The target is a DUF4907 domain-containing protein from an unclassified Kaistella, possibly a single domain of it.

Target sequence: MKKILIITTIFLTVINCKKSENSENQISENEKNILLKKIGAEIIKPAFGGKIFGNLIVLQRNPSEIYVWTTLQEFYGENNVELGTGTSLPLRINLNGNPITEDNIVNIEKPGDGSLYGEDIKKLFPENLHKKIENLPSSKVLMQMTEDVKNHPIK

Starting nanobody, numbered sequentially along the chain: QVQLVESGGGLVQAGDSLRLACAASGITSSILFMGWFRQAPGKEREYIARIEVGDGKTYYADSVKGRYTISRDNAKNTAYLQMNSLKPEDTANYYCAALLDLSTGGIRDLSAYWGQGTQVTVSS

The predicted pose of the binder on its target:
Amino acid sequence: MKKILIITTIFLTVINCKKSENSENQISENEKNILLKKIGAEIIKPAFGGKIFGNLIVLQRNPSEIYVWTTLQEFYGENNVELGTGTSLPLRINLNGNPITEDNIVNIEKPGDGSLYGEDIKKLFPENLHKKIENLPSSKVLMQMTEDVKNHPIK
Amino acid sequence: QVQLVESGGGLVQAGDSLRLACAASGITSSILFMGWFRQAPGKEREYIARIEVGDGKTYYADSVKGRYTISRDNAKNTAYLQMNSLKPEDTANYYCAALLDLSTGGIRDLSAYWGQGTQVTVSS
């Protein structure tokens, strides 16, 4: 009887706490690239004739929408080293299918600027994300994503 | 709101000089830089020069280095482009541009503003 309990205890201690490298990223690399292509085309324009670079953090994924924080940056000039237009903000992306494809992205919604921002966060994002959205700008994760954005060209 | 207005364009002969001005108005945020671009007929818009507002550093495209000088009057929010030893190849519509930092509340927003352009024509 005691040996059976020990074997059962050992068997139950096999845990898989380690997710893949993308545990905070609830999308595949292909899905991420599709999203960034659409986001880059709609949210920012290369006003100085440069290239758009970008990355995102998934905040929450549901069957009919995905919430992200994106950072987009134009770099222009001969070696794409001159700082151009740029933005970093949360987005709501409405979906009508899985996996994410160009054809099943319905639209992208962004909060307004200035005095509209706080109100639009309440309208566009579920309440459980509001504190995370408020705190993300001061986080190491977003700061590091922003500093590394030049290594992420959008195709 | 924010407006950039160029002036000083015109018709000149090869070897002449011109001074372009770009006056910025409606500024409520930090200007990161002011600069000049040009577009000749049938060609893509070309970067020429910029001046960074914070440290006053200037940068030039190789095509104009040594002939053009960019400067700025901080008190007037006005950038100048002194163009010397003009060539027929310098014929273009010259555009002023500015990059403004509109970031608020943790939202990053670096936005470009453009003037309408001023024509420079250099006859041989």
């Amino acid at each position: 009887m005691k040996k059976i309990l020990i074997i059962t205890t050992i068997f139950l201690t096999v845990i898989n706490c380690k997710k893949s490298e993308n545990s905070e990223n609830q999308i595949s690399e292909n899905e991420k690239n599709i999203l960034l292509k659409k986001i880059g085309a709609e949210i920012i324009k290369p006003a100085f004739g440069g290239k758009i670079f970008g990355n995102l953090i998934v905040l929450q994924r549901n069957p009919s929408e995905i919430y992200v924080w994106t950072t987009l940056q134009e770099f222009y000039g001969e070696n794409n080293v001159e700082l151009g237009t740029g933005t970093s903000l949360p987005l709501r992306i409405n979906l009508n299918g899985n996996p994410i494809t160009e054809d099943n992205i319905v639209n992208i919604e962004k909060p307004g600027d200035g005095s509209l921002y706080g109100e639009d966060i309440k309208k566009l994002f579920p309440e459980n994300l509001h504190k995370k959205i408020e705190n993300l700008p001061s986080s190491k994760v977003l700061m590091q994503m922003t500093e590394d954005v030049k290594n992420h060209p959008i195709k | 709101q924010v407006q950039l207005v160029e002036s000083g364009g015109g018709l000149v002969q090869a070897g002449d000089s011109l001074r372009l001005a770009c006056a910025a108005s409606g500024i409520t945020s930090s200007i990161l830089f002011m600069g000049w671009f040009r577009q000749a007929p049938g060609k893509e818009r070309e970067y020429i020069a910029r001046i960074e507002v914070g440290d006053g550093k200037t940068y030039y495209a190789d095509s104009v280095k040594g002939r053009y000088t960019i400067s700025r009057d901080n008190a007037k929010n006005t950038a100048y482009l002194q163009m010397n030893s003009l060539k027929p190849e310098d014929t273009a519509n010259y555009y002023c541009a500015a990059l403004l930092d509109l970031s608020t509340g943790g939202i990053r927003d670096l936005s470009a503003y453009w003037g309408q352009g001023t024509q420079v024509t250099v006859s041989s």

Every structure and every effect on binding described here is a computational prediction, not a measurement.

## Round 1

Does R50L/L110M make the binder less effective in the model? Yes, far less, and no reliable pose emerges. In the starting baseline, CDR2 Arg50 forms a salt bridge with target Glu82, while CDR3 Leu110 lies against target Leu83, Thr85 and Gly86, pairing backbones with Gly86. Leucine cannot keep the salt bridge and methionine may fit the strand less well, but either could be responsible.

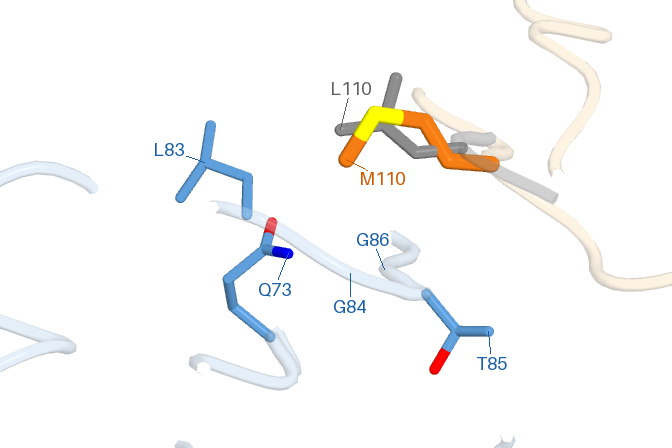
L110M beside target Leu83, Thr85 and Gly86, with the old side chain gray, the new one orange and the target's residues blue. Here and below, any dashes link polar atoms that lie close in one sampled model; a bond that most other predictions lack is treated as absent in the text.

## Round 2

How would D109H change predicted engagement with the target? It weakens it. CDR3 Asp109 sits near the like charge of target Asp113, and histidine replaces that apparent repulsion with a hydrogen bond. However, the binder's neighboring Arg108 stops packing against target Thr87, so the ring may disturb the loop's fit.

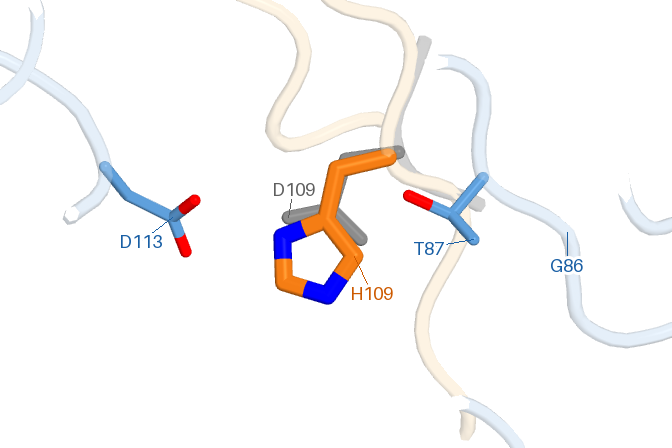
D109H with target Gly86, Thr87 and Asp113.

## Round 3

If we introduce L99I, does predicted binding go down? Yes, sharply. CDR3 Leu99 rests on target Phe48 and Gly84. Isoleucine keeps both and reaches target Thr85, which the binder's Leu110 loses. Other contacts appear too, so the size of the drop is not readily explained; branching next to the backbone may suit this spot poorly.

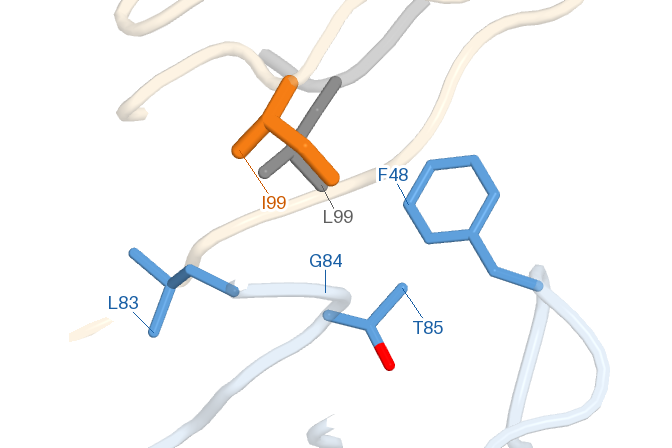
L99I with target Phe48, Gly84 and Thr85.

## Round 4

Does L99F/R108I make the modelled binder less effective? Yes, much less, with no dependable pose. Phenylalanine adds bulk where Leu99 meets target Phe48. Isoleucine cannot reproduce the hydrogen bond from CDR3 Arg108 to target Gln73, and may upset its packing and backbone bonds at target Thr87 and Ser88. The two effects cannot be separated.

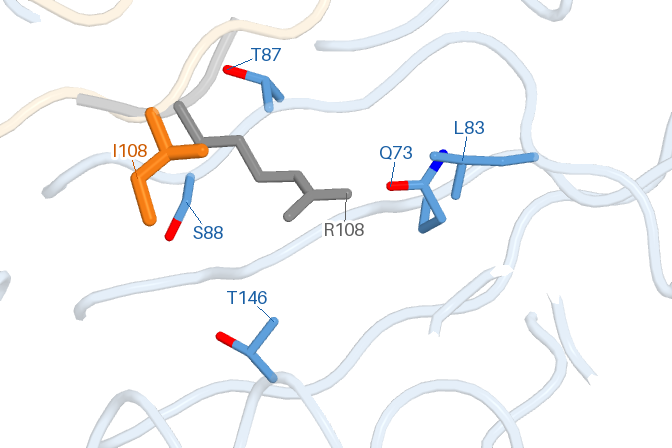
R108I with target Gln73, Thr87 and Ser88.

## Round 5

How would I107M/R108D alter predicted engagement? It weakens it greatly, leaving the pose uncertain. CDR3 Ile107 occupies a hydrophobic patch formed by target Trp69, Leu89 and Tyr117. Flexible methionine might fill it less well, or the short, negative aspartate might be a poor substitute for Arg108.

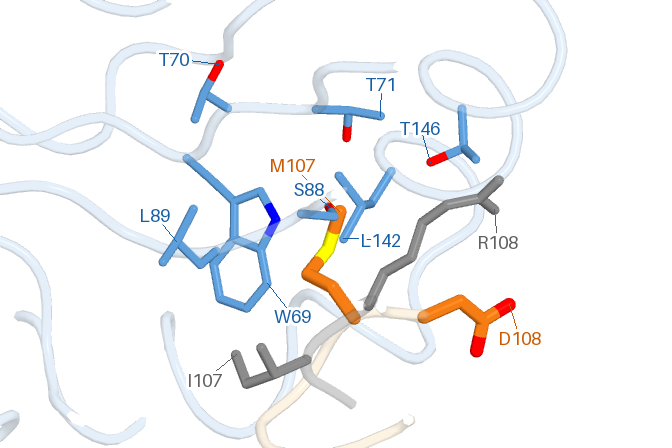
I107M/R108D laid onto the earlier design's pose, with target Trp69, Ser88 and Leu89.

## Round 6

With S29G/S111R, does predicted binding fall? No, it rises, and this becomes the baseline. CDR1 position 29 has no stable target contact before or after. CDR3 Ser111 has none either, but arginine there forms a salt bridge with target Asp113. That is the visible gain, although an indirect contribution from the glycine remains possible.

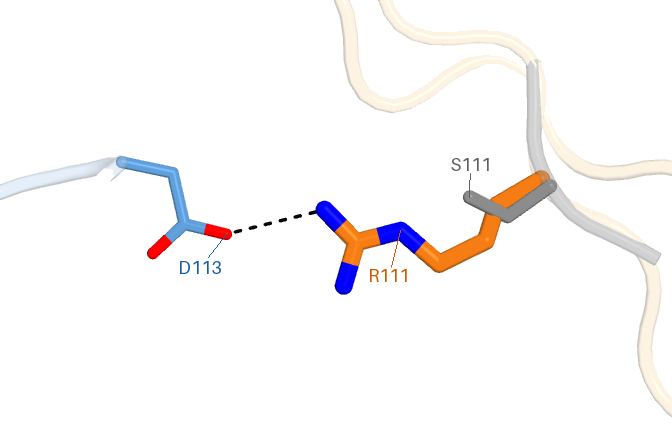
S111R with target Asp113.

## Round 7

Does R108Q leave the binder less effective in the prediction? Yes, less effective. Glutamine preserves arginine's hydrogen bond to target Gln73 and its packing and backbone bonds at target Thr87 and Ser88. The contacts therefore do not explain the loss, though the missing positive charge could matter.

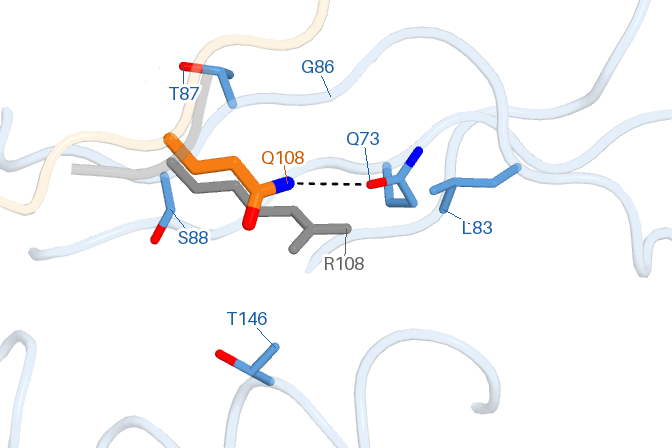
R108Q with target Gln73, Thr87 and Ser88.

## Round 8

What does G105E do to modelled engagement? It weakens it. CDR3 Gly105 only grazes target Pro137, and glutamate only grazes target Tyr117. The loop may need glycine's flexibility, or may pay for a charge that finds no partner.

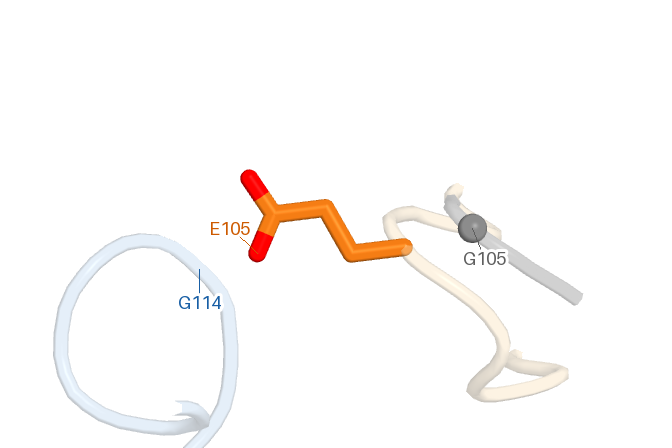
G105E with target Gly114.

## Round 9

If we introduce Y59R/R108Q, does predicted binding drop? No, it goes up, and both edits enter the baseline. CDR2 Tyr59 has no lasting target contact, whereas arginine packs against target Glu82 and forms a salt bridge with it. The binder's Tyr47 now meets target Tyr76, and its Arg50 hydrogen-bonds to Tyr76 and the target's Leu83 backbone.

Gln108 holds target Thr87 and Ser88 but lacks the bond to Gln73. Since R108Q alone is unfavorable on the same baseline, Y59R probably supplies the gain.

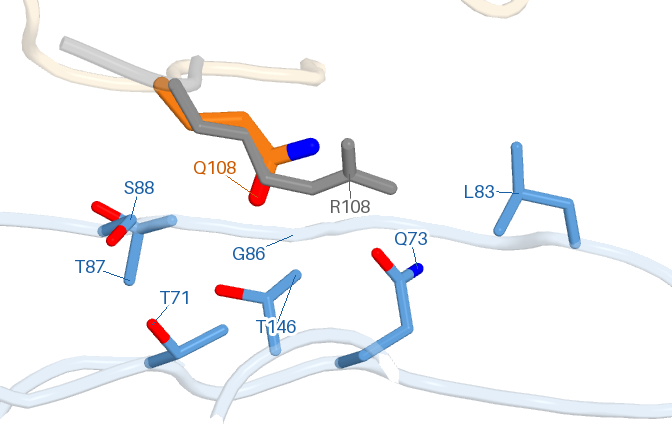
R108Q with target Gln73, Thr87 and Ser88.

## Round 10

Does R111N reduce the binder's predicted effectiveness? No, it is about equally effective, and the baseline keeps Arg111. Asparagine gives up the salt bridge to target Asp113 and merely brushes target Thr85, while the binder's Arg50 gains packing against target Glu82. The bridge seems dispensable here, which cautions against crediting it with all of round 6's gain.

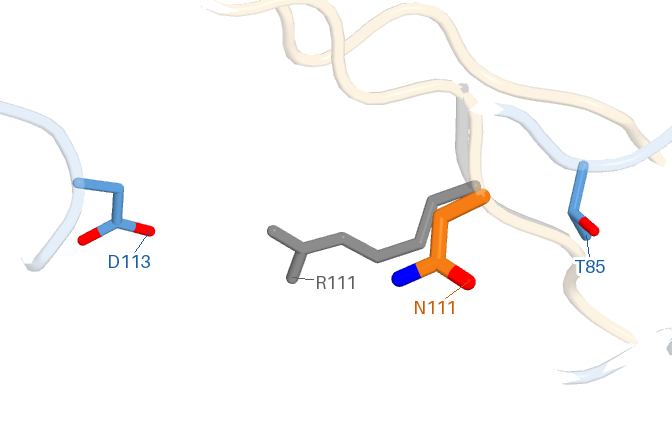
R111N with target Thr85 and Asp113.

## Round 11

How would T104G/L110I change computed engagement? It weakens it greatly. CDR3 position 104 loses only a faint contact with target Gly114. Ile110 keeps the backbone bond to target Gly86 but no longer reaches target Leu83. The binder's Leu99 also shifts from Leu83 to Thr85, and its Gln108 stops packing against target Thr87. A poorer fit along the strand is plausible, though glycine might also loosen the loop.

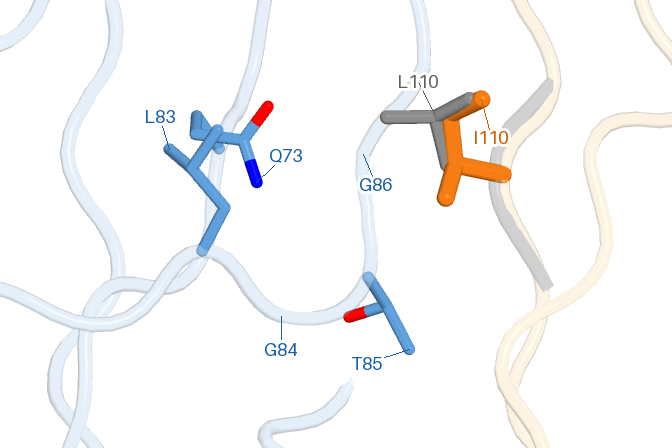
L110I with target Leu83, Thr85 and Gly86.

## Round 12

Does predicted binding go down with F33W/Q108N? Yes, it drops. Like the phenylalanine it replaces, CDR1 Trp33 contacts target Phe48 and Tyr76, and it adds a hydrogen bond to the target's Leu83 backbone. Yet the binder's Arg50 loses its bonds to Tyr76 and Leu83, and its Leu99 loses Phe48, suggesting crowding. The shorter Asn108 also stops packing against target Thr87, so either edit may contribute.

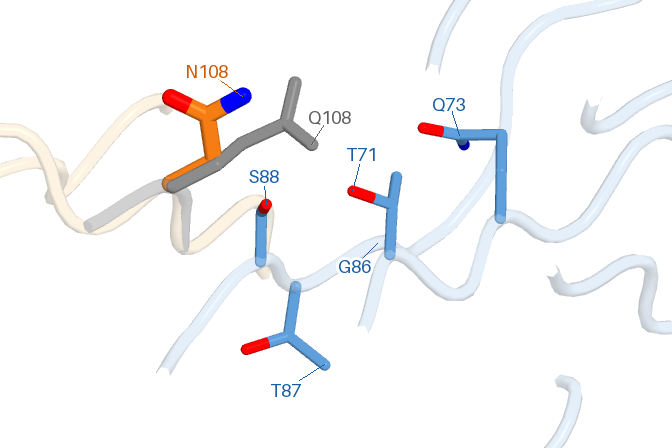
Q108N with target Thr87 and Ser88.

## Round 13

Does A97I/R111S make the modelled binder less effective? Yes, far less. Ala97, at the base of CDR3, lightly touches target Phe48, and isoleucine packs against it. Ser111 loses the salt bridge to target Asp113. Because round 10 tolerates losing that bridge, excess bulk at position 97 is the likelier cause, though it is not tested alone.

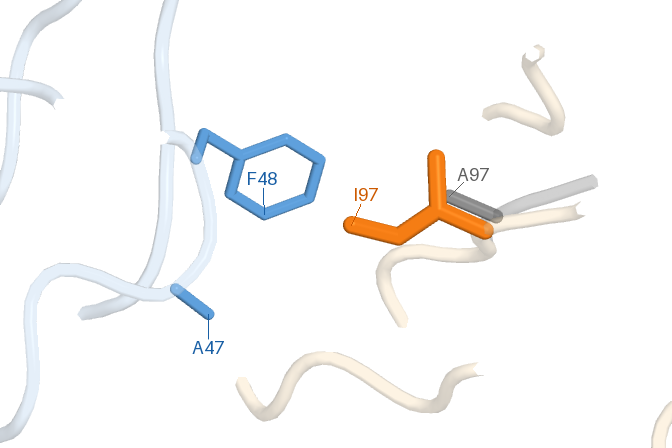
A97I with target Ala47 and Phe48.

## Round 14

How would R59K/L99W affect predicted engagement? It weakens it severely, and no trustworthy pose remains. Lysine keeps the charge of Arg59 but may not match its grip on target Glu82. Tryptophan is much larger than Leu99, which fits against target Phe48, Leu83 and Gly84. Crowding would agree with round 4, but both rounds include a second edit.

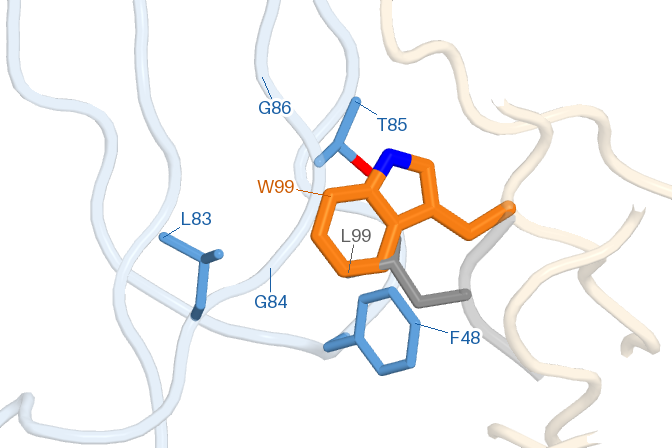
L99W with target Phe48, Leu83 and Gly84.

## Round 15

If we introduce R59Y/D109L, does predicted binding decline? Yes, steeply. Restoring Tyr59 removes its position's salt bridge to target Glu82, and the contacts that the binder's Tyr47 and Arg50 gained in round 9 disappear. Leu109 ends the like-charge pairing with target Asp113 but only skims that residue, Gly86 and Thr87. Both edits may cost something.

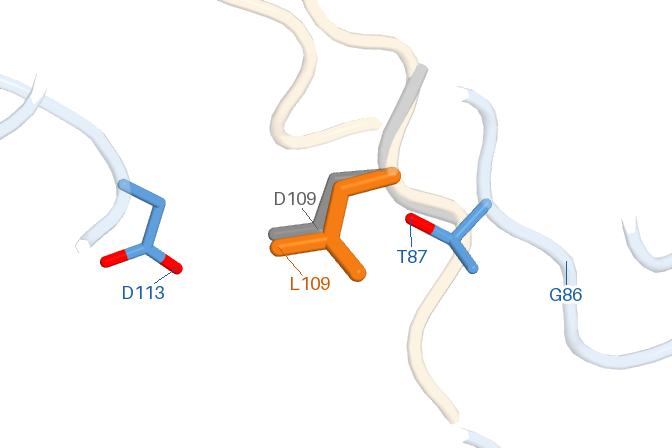
D109L with target Gly86, Thr87 and Asp113.

## Round 16

Does F33A render the binder less effective in the model? No, more effective, and it joins the baseline. Alanine gives up Phe33's contacts with target Phe48 and Tyr76 and makes no stable ones itself. Meanwhile the binder's Tyr47 gains packing against target Gly77, and its Arg50 against target Glu82. Removing the ring may let these residues settle closer, consistent with the crowding suspected for tryptophan.

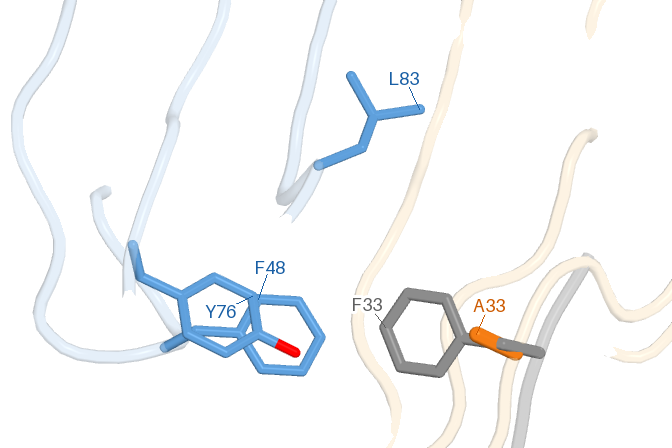
F33A with target Phe48, Tyr76 and Leu83.

## The resulting design

The best design carries S29G/F33A/Y59R/R108Q/S111R. It is predicted to bind far better than the start, with a confidently modelled interface.

Final sequence: QVQLVESGGGLVQAGDSLRLACAASGITGSILAMGWFRQAPGKEREYIARIEVGDGKTRYADSVKGRYTISRDNAKNTAYLQMNSLKPEDTANYYCAALLDLSTGGIQDLRAYWGQGTQVTVSS

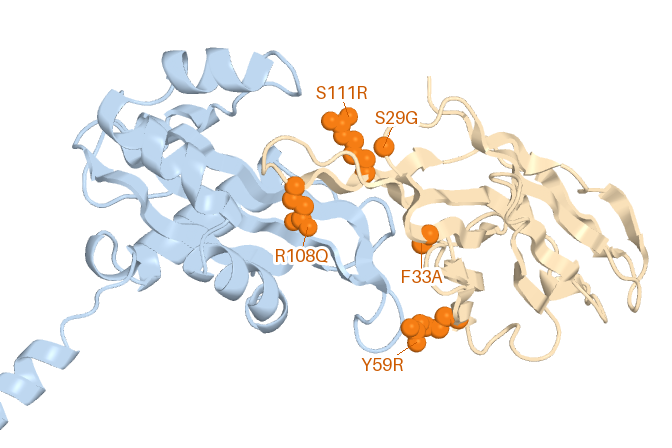
The whole final complex, with the target pale blue, the binder pale orange and side chains that differ from the start as orange spheres.

## What the target wants

The predictions favor a CDR3 that pairs backbones with the target strand at Gly86 and Ser88, through binder positions 110 and 108. Leu110 lies along that strand, and Ile107 covers target Trp69, Leu89 and Tyr117. Position 108 appears to suit a long polar side chain, with arginine preferred to glutamine in the direct comparison.

Around target Phe48, the models favor shape over added bulk. The binder's Phe37, Ala97, Leu99, Ala112 and Trp114 surround it, and alanine does better than phenylalanine at position 33. Every variant replacing Leu99 fares far worse, even with isoleucine alone.

Target Glu82 favors positive partners, supplied by binder Arg50 and Arg59, with framework Tyr47 adding a hydrogen bond and packing against target Tyr76. Binder position 111 is more forgiving, accepting arginine or asparagine.

The predictions argue against glutamate in place of the binder's Gly105, and against replacing its Asp109 merely because it lies near a like charge. An extra contact is no guarantee of better predicted binding, especially when neighboring residues lose theirs.